Designing a minibinder for a DUF3795 domain-containing protein

The target is a DUF3795 domain-containing protein, or possibly one domain of it.

Target sequence: MSTLHAQDHTPDKRLAAVCGLFCPACTLYIATQEDPQRLKRLAERFQLSEEEMRCDGCRAEKRGPYCQTCKMIVCATEKGLDFCGECDEYPCEELKSFQAAAPHRKELWNAQARIKEVGYAQWFQEMYAEYTCPQCQTLNSAYDLVCRNCGQDPSCRYVSRHKPAIMQHLDKSNAMRTR

The 64-residue binder starts from this sequence: MSYEEKFVEIVKRYKKILEKRYKNEEDLYMAIFFKLVLDPDFKEFYKKKGKRAIRMEDVKDILN

Predicted structure:
Amino acid sequence: MSTLHAQDHTPDKRLAAVCGLFCPACTLYIATQEDPQRLKRLAERFQLSEEEMRCDGCRAEKRGPYCQTCKMIVCATEKGLDFCGECDEYPCEELKSFQAAAPHRKELWNAQARIKEVGYAQWFQEMYAEYTCPQCQTLNSAYDLVCRNCGQDPSCRYVSRHKPAIMQHLDKSNAMRTR
Amino acid sequence: MSYEEKFVEIVKRYKKILEKRYKNEEDLYMAIFFKLVLDPDFKEFYKKKGKRAIRMEDVKDILN
Repeated sequence: MSTLHAQDHTPDKRLAAVCGLFCPACTLYIATQEDPQRLKRLAERFQLSEEEMRCDGCRAEKRGPYCQTCKMIVCATEKGLDFCGECDEYPCEELKSFQAAAPHRKELWNAQARIKEVGYAQWFQEMYAEYTCPQCQTLNSAYDLVCRNCGQDPSCRYVSRHKPAIMQHLDKSNAMRTR
Repeated sequence: MSYEEKFVEIVKRYKKILEKRYKNEEDLYMAIFFKLVLDPDFKEFYKKKGKRAIRMEDVKDILN
């Protein structure tokens, strides 16, 4: 039961965040595009409608509530930059603070360096390998400790690399206790 | 009313509404932030004052 291009890995700049995040692996983007039950749970958790929670990507017109006023998007837009790594002030204090605040952001510096080296399109394709389940090829977020489809542990290479920091973050947010 | 006064007013209003809903303080701050960003009265006030962006830290600073 394959869809047209069941694994559409075609690079899409709208899904490559200015800060170096990979939108297809964002838990909210996954919720919006592939996991309607997750979207319902997220909307309920934060007392928003599902429409208010939906996200079509960091550069899309319809962005999730966190991204509505994202300073990196506003700054890059004002400076005419495609990626923060193009800025003469990179890495600025705002980006450093953003990167340090959550474990799904640990690879931002590597992302910017790679985008500069090989271009966003090749980096984009490489990120699919970083976030796909080695068993079933399902795309997972950094906060899916096990694959959201088949239960493979770890869910993807990113989780394997950063598991202690992710688990610490999840314990602090009480997410592990409310599974 | 100044921008700062309006911002503090809205943040505190959402805190009062939401604080019993959340045991986790970070979830409470995020919920307040989401409500603030999506509030049509604040969005109109925000646009009229020419402000660029708000941060999660701005909410935390008011409530801590």

The site includes a largely hydrophobic patch formed by target F46, L48, M53, P65 and Y66, bordered by polar R45, Q47, E52, Q68 and T69. The binder meets it mainly with its second helix. Every structure and effect on binding here is a computational prediction, not a measurement. Each design edits the baseline, the best binder so far.

1. Would F34→L, L38→A and R52→K make the binder better? Probably not; it looks far worse. In helix 2, leucine at 34 loses target M53, while alanine at 38 loses P65 and only grazes L48 and E52. Binder loop position 52 makes no lasting contact either way. Thinner hydrophobic packing is a plausible cause.

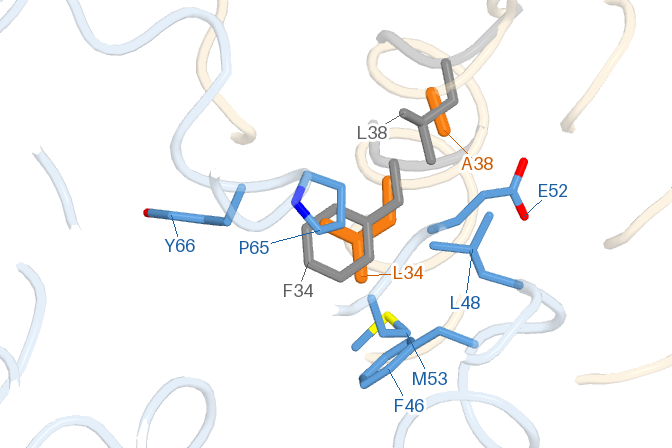
F34→L and L38→A near target F46, L48, M53 and P65, with old side chains gray, new ones orange and target residues blue. Each close-up shows one of several predicted models, with close polar atoms joined by dashes; the text follows the consensus of the predictions, so the two can differ.

2. Is the design with D27→A and F33→M predicted to improve on the baseline? No, it is a large step backward, with no reliable placement on the target. In helix 2, D27 forms a salt bridge with target R45, and F33 rests against Y66. Losing the charge, the ring or both may be responsible.

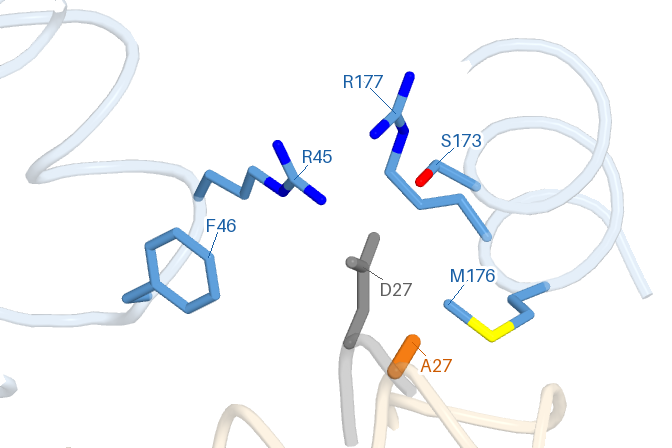
D27→A near target R45 and F46.

3. Are R21→E, F34→D and I54→V together an upgrade or a downgrade? A severe predicted downgrade, leaving the binding position uncertain. In the baseline, binder R21 touches target Q47, I54 holds T69, and F34 fills the hydrophobic patch. Burying aspartate there is probably costly, though the edits cannot be separated.

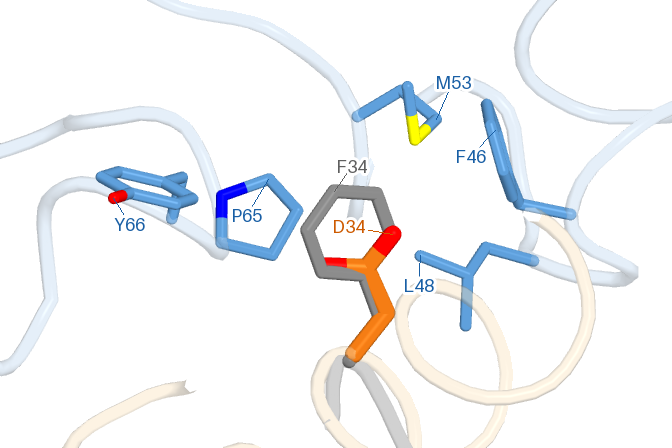
F34→D near target F46, L48, M53, P65 and Y66.

4. Do L38→W and R55→K bring stronger binding? No, predicted binding weakens sharply, and no dependable arrangement emerges. Binder L38 fits against target L48, E52 and P65, where tryptophan may be too bulky. The loop residue R55 only brushes target E94 in this baseline.

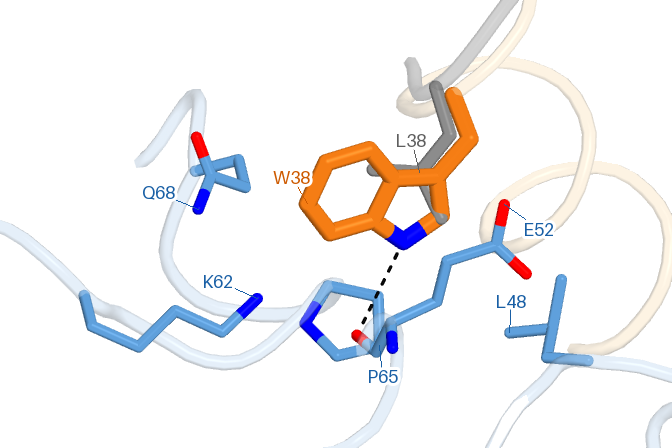
L38→W near target L48, E52 and P65.

5. Do N24→S and V37→K hurt binding? Yes, in the prediction. Binder V37 lies against target Q68 and T69; lysine instead hydrogen-bonds to T69 and the Y66 backbone, while loop residue S24 touches target R177. Binder M30, K35 and I54 each lose packing, which may outweigh the new bonds.

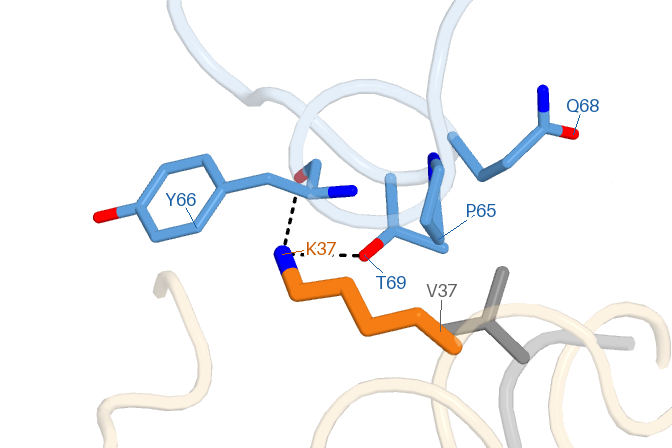
V37→K near target P65, Y66, Q68 and T69.

6. Gain, loss or no change from L18→V and V37→I? A predicted loss. Binder position 18, in helix 1, skims target Q47 either way. Isoleucine at 37 trades target Q68 for P65, and binder K35 stops packing against Q47. These small shifts do not clearly explain the result.

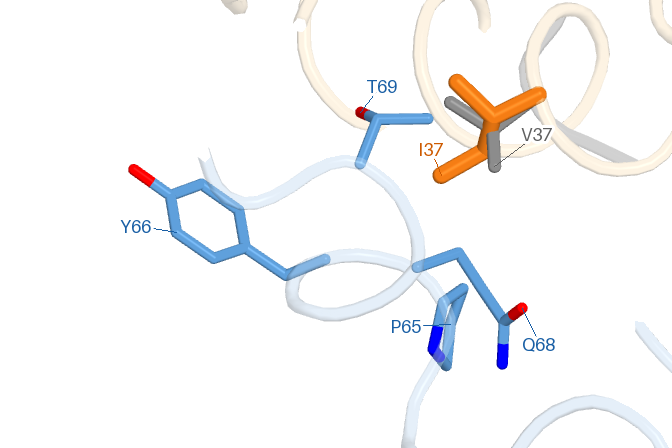
V37→I near target P65, Q68 and T69.

7. Would R21→F and F34→L make the binder better? Probably not; it looks unchanged. Binder position 21, in helix 1, still touches target Q47, and L34 keeps the patch except M53. As in design 1, binder R55 gains a salt bridge to E94. The apparent tolerance of leucine makes L38→A the likelier culprit there.

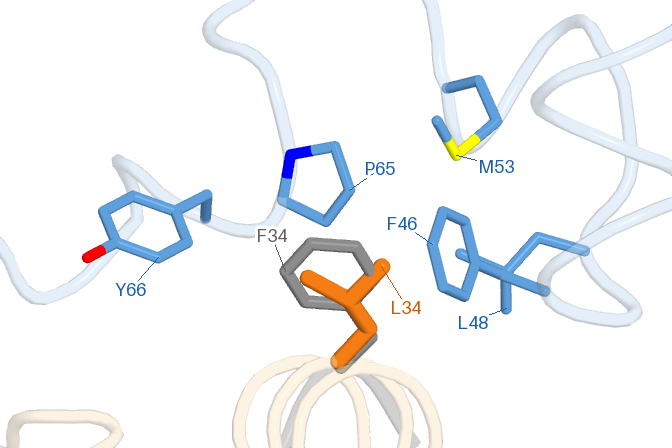
F34→L near target F46, L48, M53, P65 and Y66.

8. Is the design with R21→K and Y22→V predicted to beat the baseline? Yes, it improves on it and becomes the new baseline. Loop residue 22 gives up packing and a backbone hydrogen bond with target R45 to join K21 against Q47. Binder L18, D27 and A31 gain packing on Q47, R45 and F46 respectively, so smaller side chains may allow a closer fit.

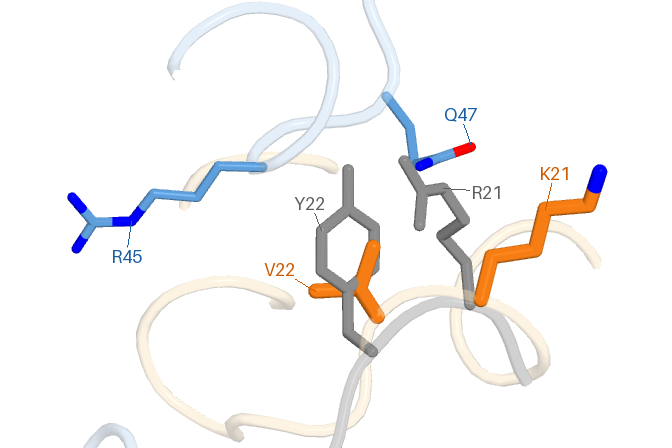
Y22→V and R21→K near target R45 and Q47.

9. Are K35→R, Y46→W and I54→V an upgrade or a downgrade? A predicted upgrade, and all are carried forward. Arginine in helix 2 keeps lysine's contacts with target Q47 and L48 and adds a salt bridge to E52, a plausible source of the gain. Binder position 46, in helix 3, has no steady contact before or after, and V54 loses the backbone hydrogen bond to T69.

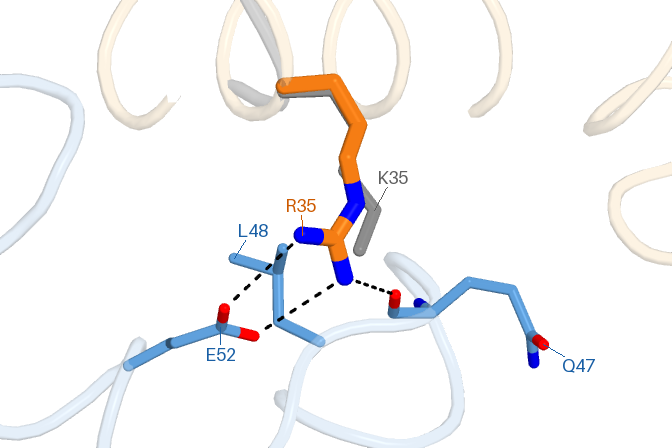
K35→R near target Q47, L48 and E52.

10. Do N24→S and D27→N bring stronger binding? No, predicted binding weakens. Asparagine at 27 still lies against target R45 and F46 but, being neutral, cannot form the salt bridge. That fits design 2, although N24→S, which drops a faint contact with target M176, also appears in the weaker design 5.

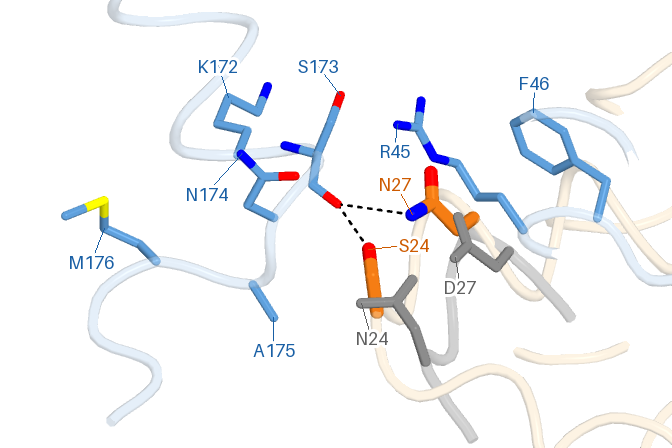
D27→N and N24→S near target R45, F46 and M176.

11. Do R35→S and V37→H hurt binding? No, predicted binding is essentially unchanged. Serine surrenders the bonds to target Q47 and E52. Histidine replaces valine's packing with a hydrogen bond to T69 and contact with Y66. The binder shifts, forming bonds to target Q68 and E94 that may offset the losses.

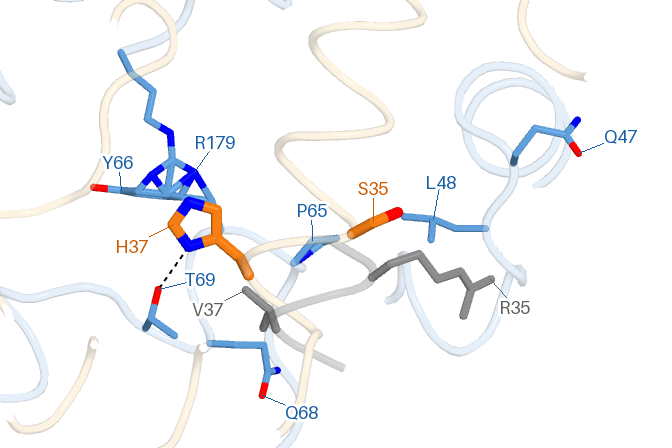
V37→H and R35→S near target Q47, L48, Y66 and T69.

12. Gain, loss or no change from F33→H and V37→S? A predicted gain, giving a new baseline. Histidine keeps a ring against target Y66, and serine's small hydroxyl-bearing side chain hydrogen-bonds to T69. In helix 3, binder K43 now bonds to target Q68 and W46 settles against T69 and C70. The pair may help by letting that helix approach.

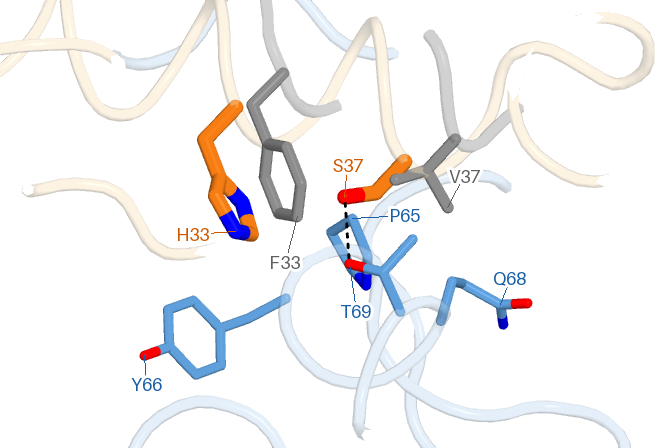
V37→S and F33→H near target Y66, Q68 and T69.

13. Would V54→L and R55→E make the binder better? Probably not; it looks worse. In this baseline, binder R55 forms a salt bridge with target E94, bonds to S97 and lies against F98. Glutamate abandons these for target Y66 and R105, while L54 lacks V54's backbone bond to T69. The new partners apparently fail to compensate.

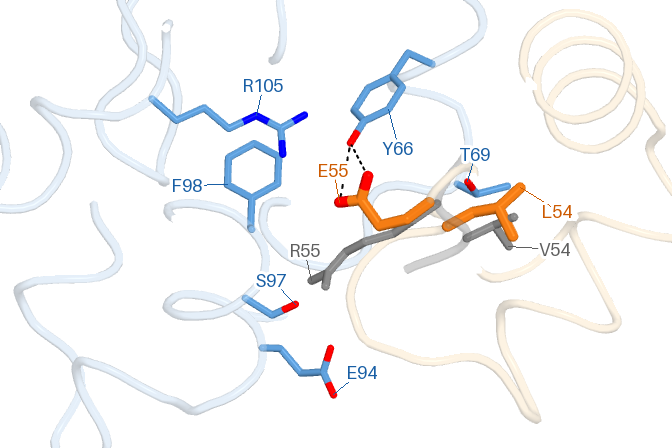
R55→E and V54→L near target T69, E94, S97, F98 and R105.

14. Is the design with A53→S and R55→T predicted to improve on the baseline? No, it is a step backward. Binder A53 touches target C70 and K71 and bonds through its backbone to E94; serine only meets T69. Short, neutral threonine touches K71 instead of arginine's partners. The binder shifts, suggesting this loop helps anchor it.

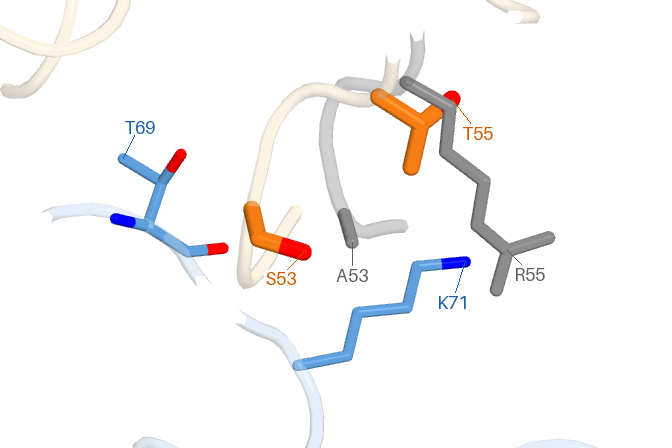
A53→S and R55→T near target T69 and K71.

15. Are H33→N and K43→V an upgrade or a downgrade? A large predicted downgrade. Asparagine, lacking a ring, hardly reaches target Y66, and valine cannot make lysine's hydrogen bond to Q68. Binder W46 also leaves C70 and K71, so the pair may loosen both helices.

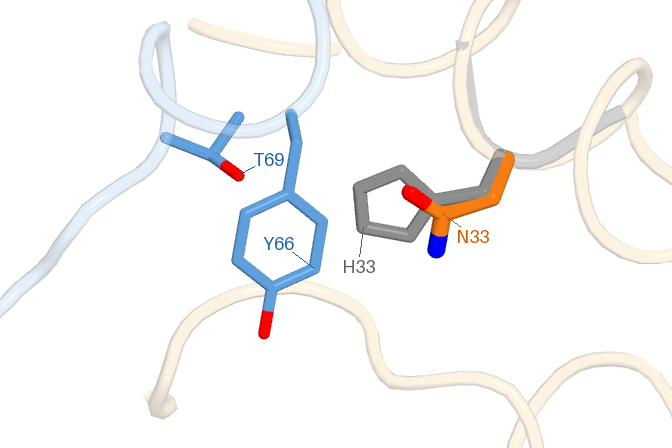
H33→N near target Y66 and T69.

16. Do E26→D and A53→G bring stronger binding? No, predicted binding roughly matches the baseline. Binder position 26, in helix 2, trades glancing contacts with target K172 and S173 for packing on M176. Glycine loses alanine's hold on C70, K71 and E94. With A53 apparently dispensable, R55→T becomes the stronger suspect in design 14.

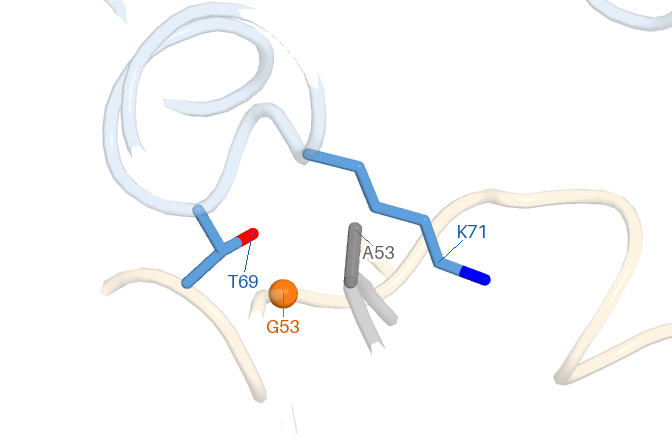
A53→G near target T69 and K71.

17. Do E26→Y and F34→A hurt binding? No, predicted binding stays about level. Alanine loses target F46 and M53 but keeps L48, P65 and Y66. Tyrosine leans on target S173, and binder K21 and M30 gain backbone hydrogen bonds to Q47 and Y66, possibly compensating for the missing ring.

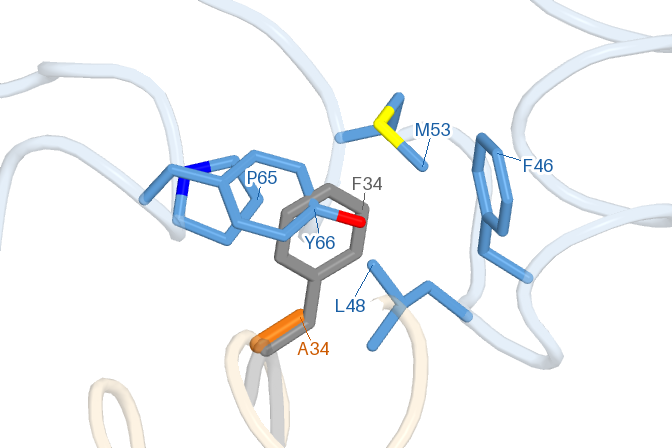
F34→A near target F46, L48, M53, P65 and Y66.

The best overall is design 12, which carries R21→K, Y22→V, F33→H, K35→R, V37→S, Y46→W and I54→V. It is predicted to bind far better than the start, with a confidently modelled interface.

Final sequence: MSYEEKFVEIVKRYKKILEKKVKNEEDLYMAIHFRLSLDPDFKEFWKKKGKRAVRMEDVKDILN

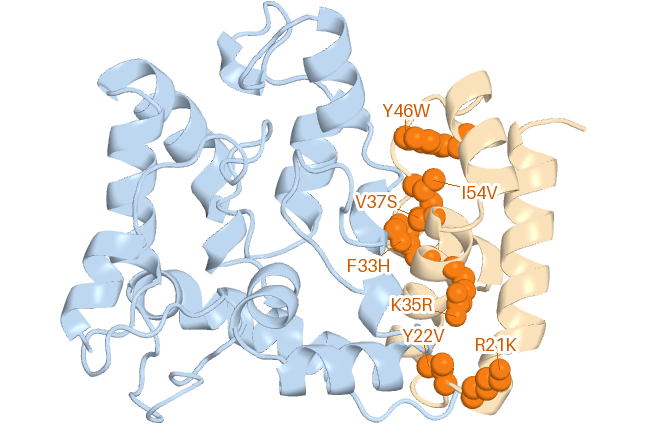
The final complex, with the target pale blue, the binder pale orange and side chains that differ from the start as orange spheres.

Because the edits come in groups, preferences at single positions are inferences. The predictions favor nonpolar side chains at binder positions 34 and 38 over the patch around target L48 and P65. Size seems flexible at 34, while 38 fares best as leucine. They also favor a ring at binder 33 against target Y66, a small hydrogen-bonding residue at 37 beside T69, and lysine and valine at 21 and 22 beside Q47.

Around that core, the predictions favor complementary charges: binder D27 for target R45, R55 for E94 and, less critically, R35 for E52. Binder K43 and W46 extend the interface along target Q68 to K71, and V54 adds a backbone bond to T69. The changes to avoid are aspartate at binder 34, alanine or tryptophan at 38, lysine or isoleucine at 37, neutralizing D27, replacing R55, and losing the ring at 33 together with K43.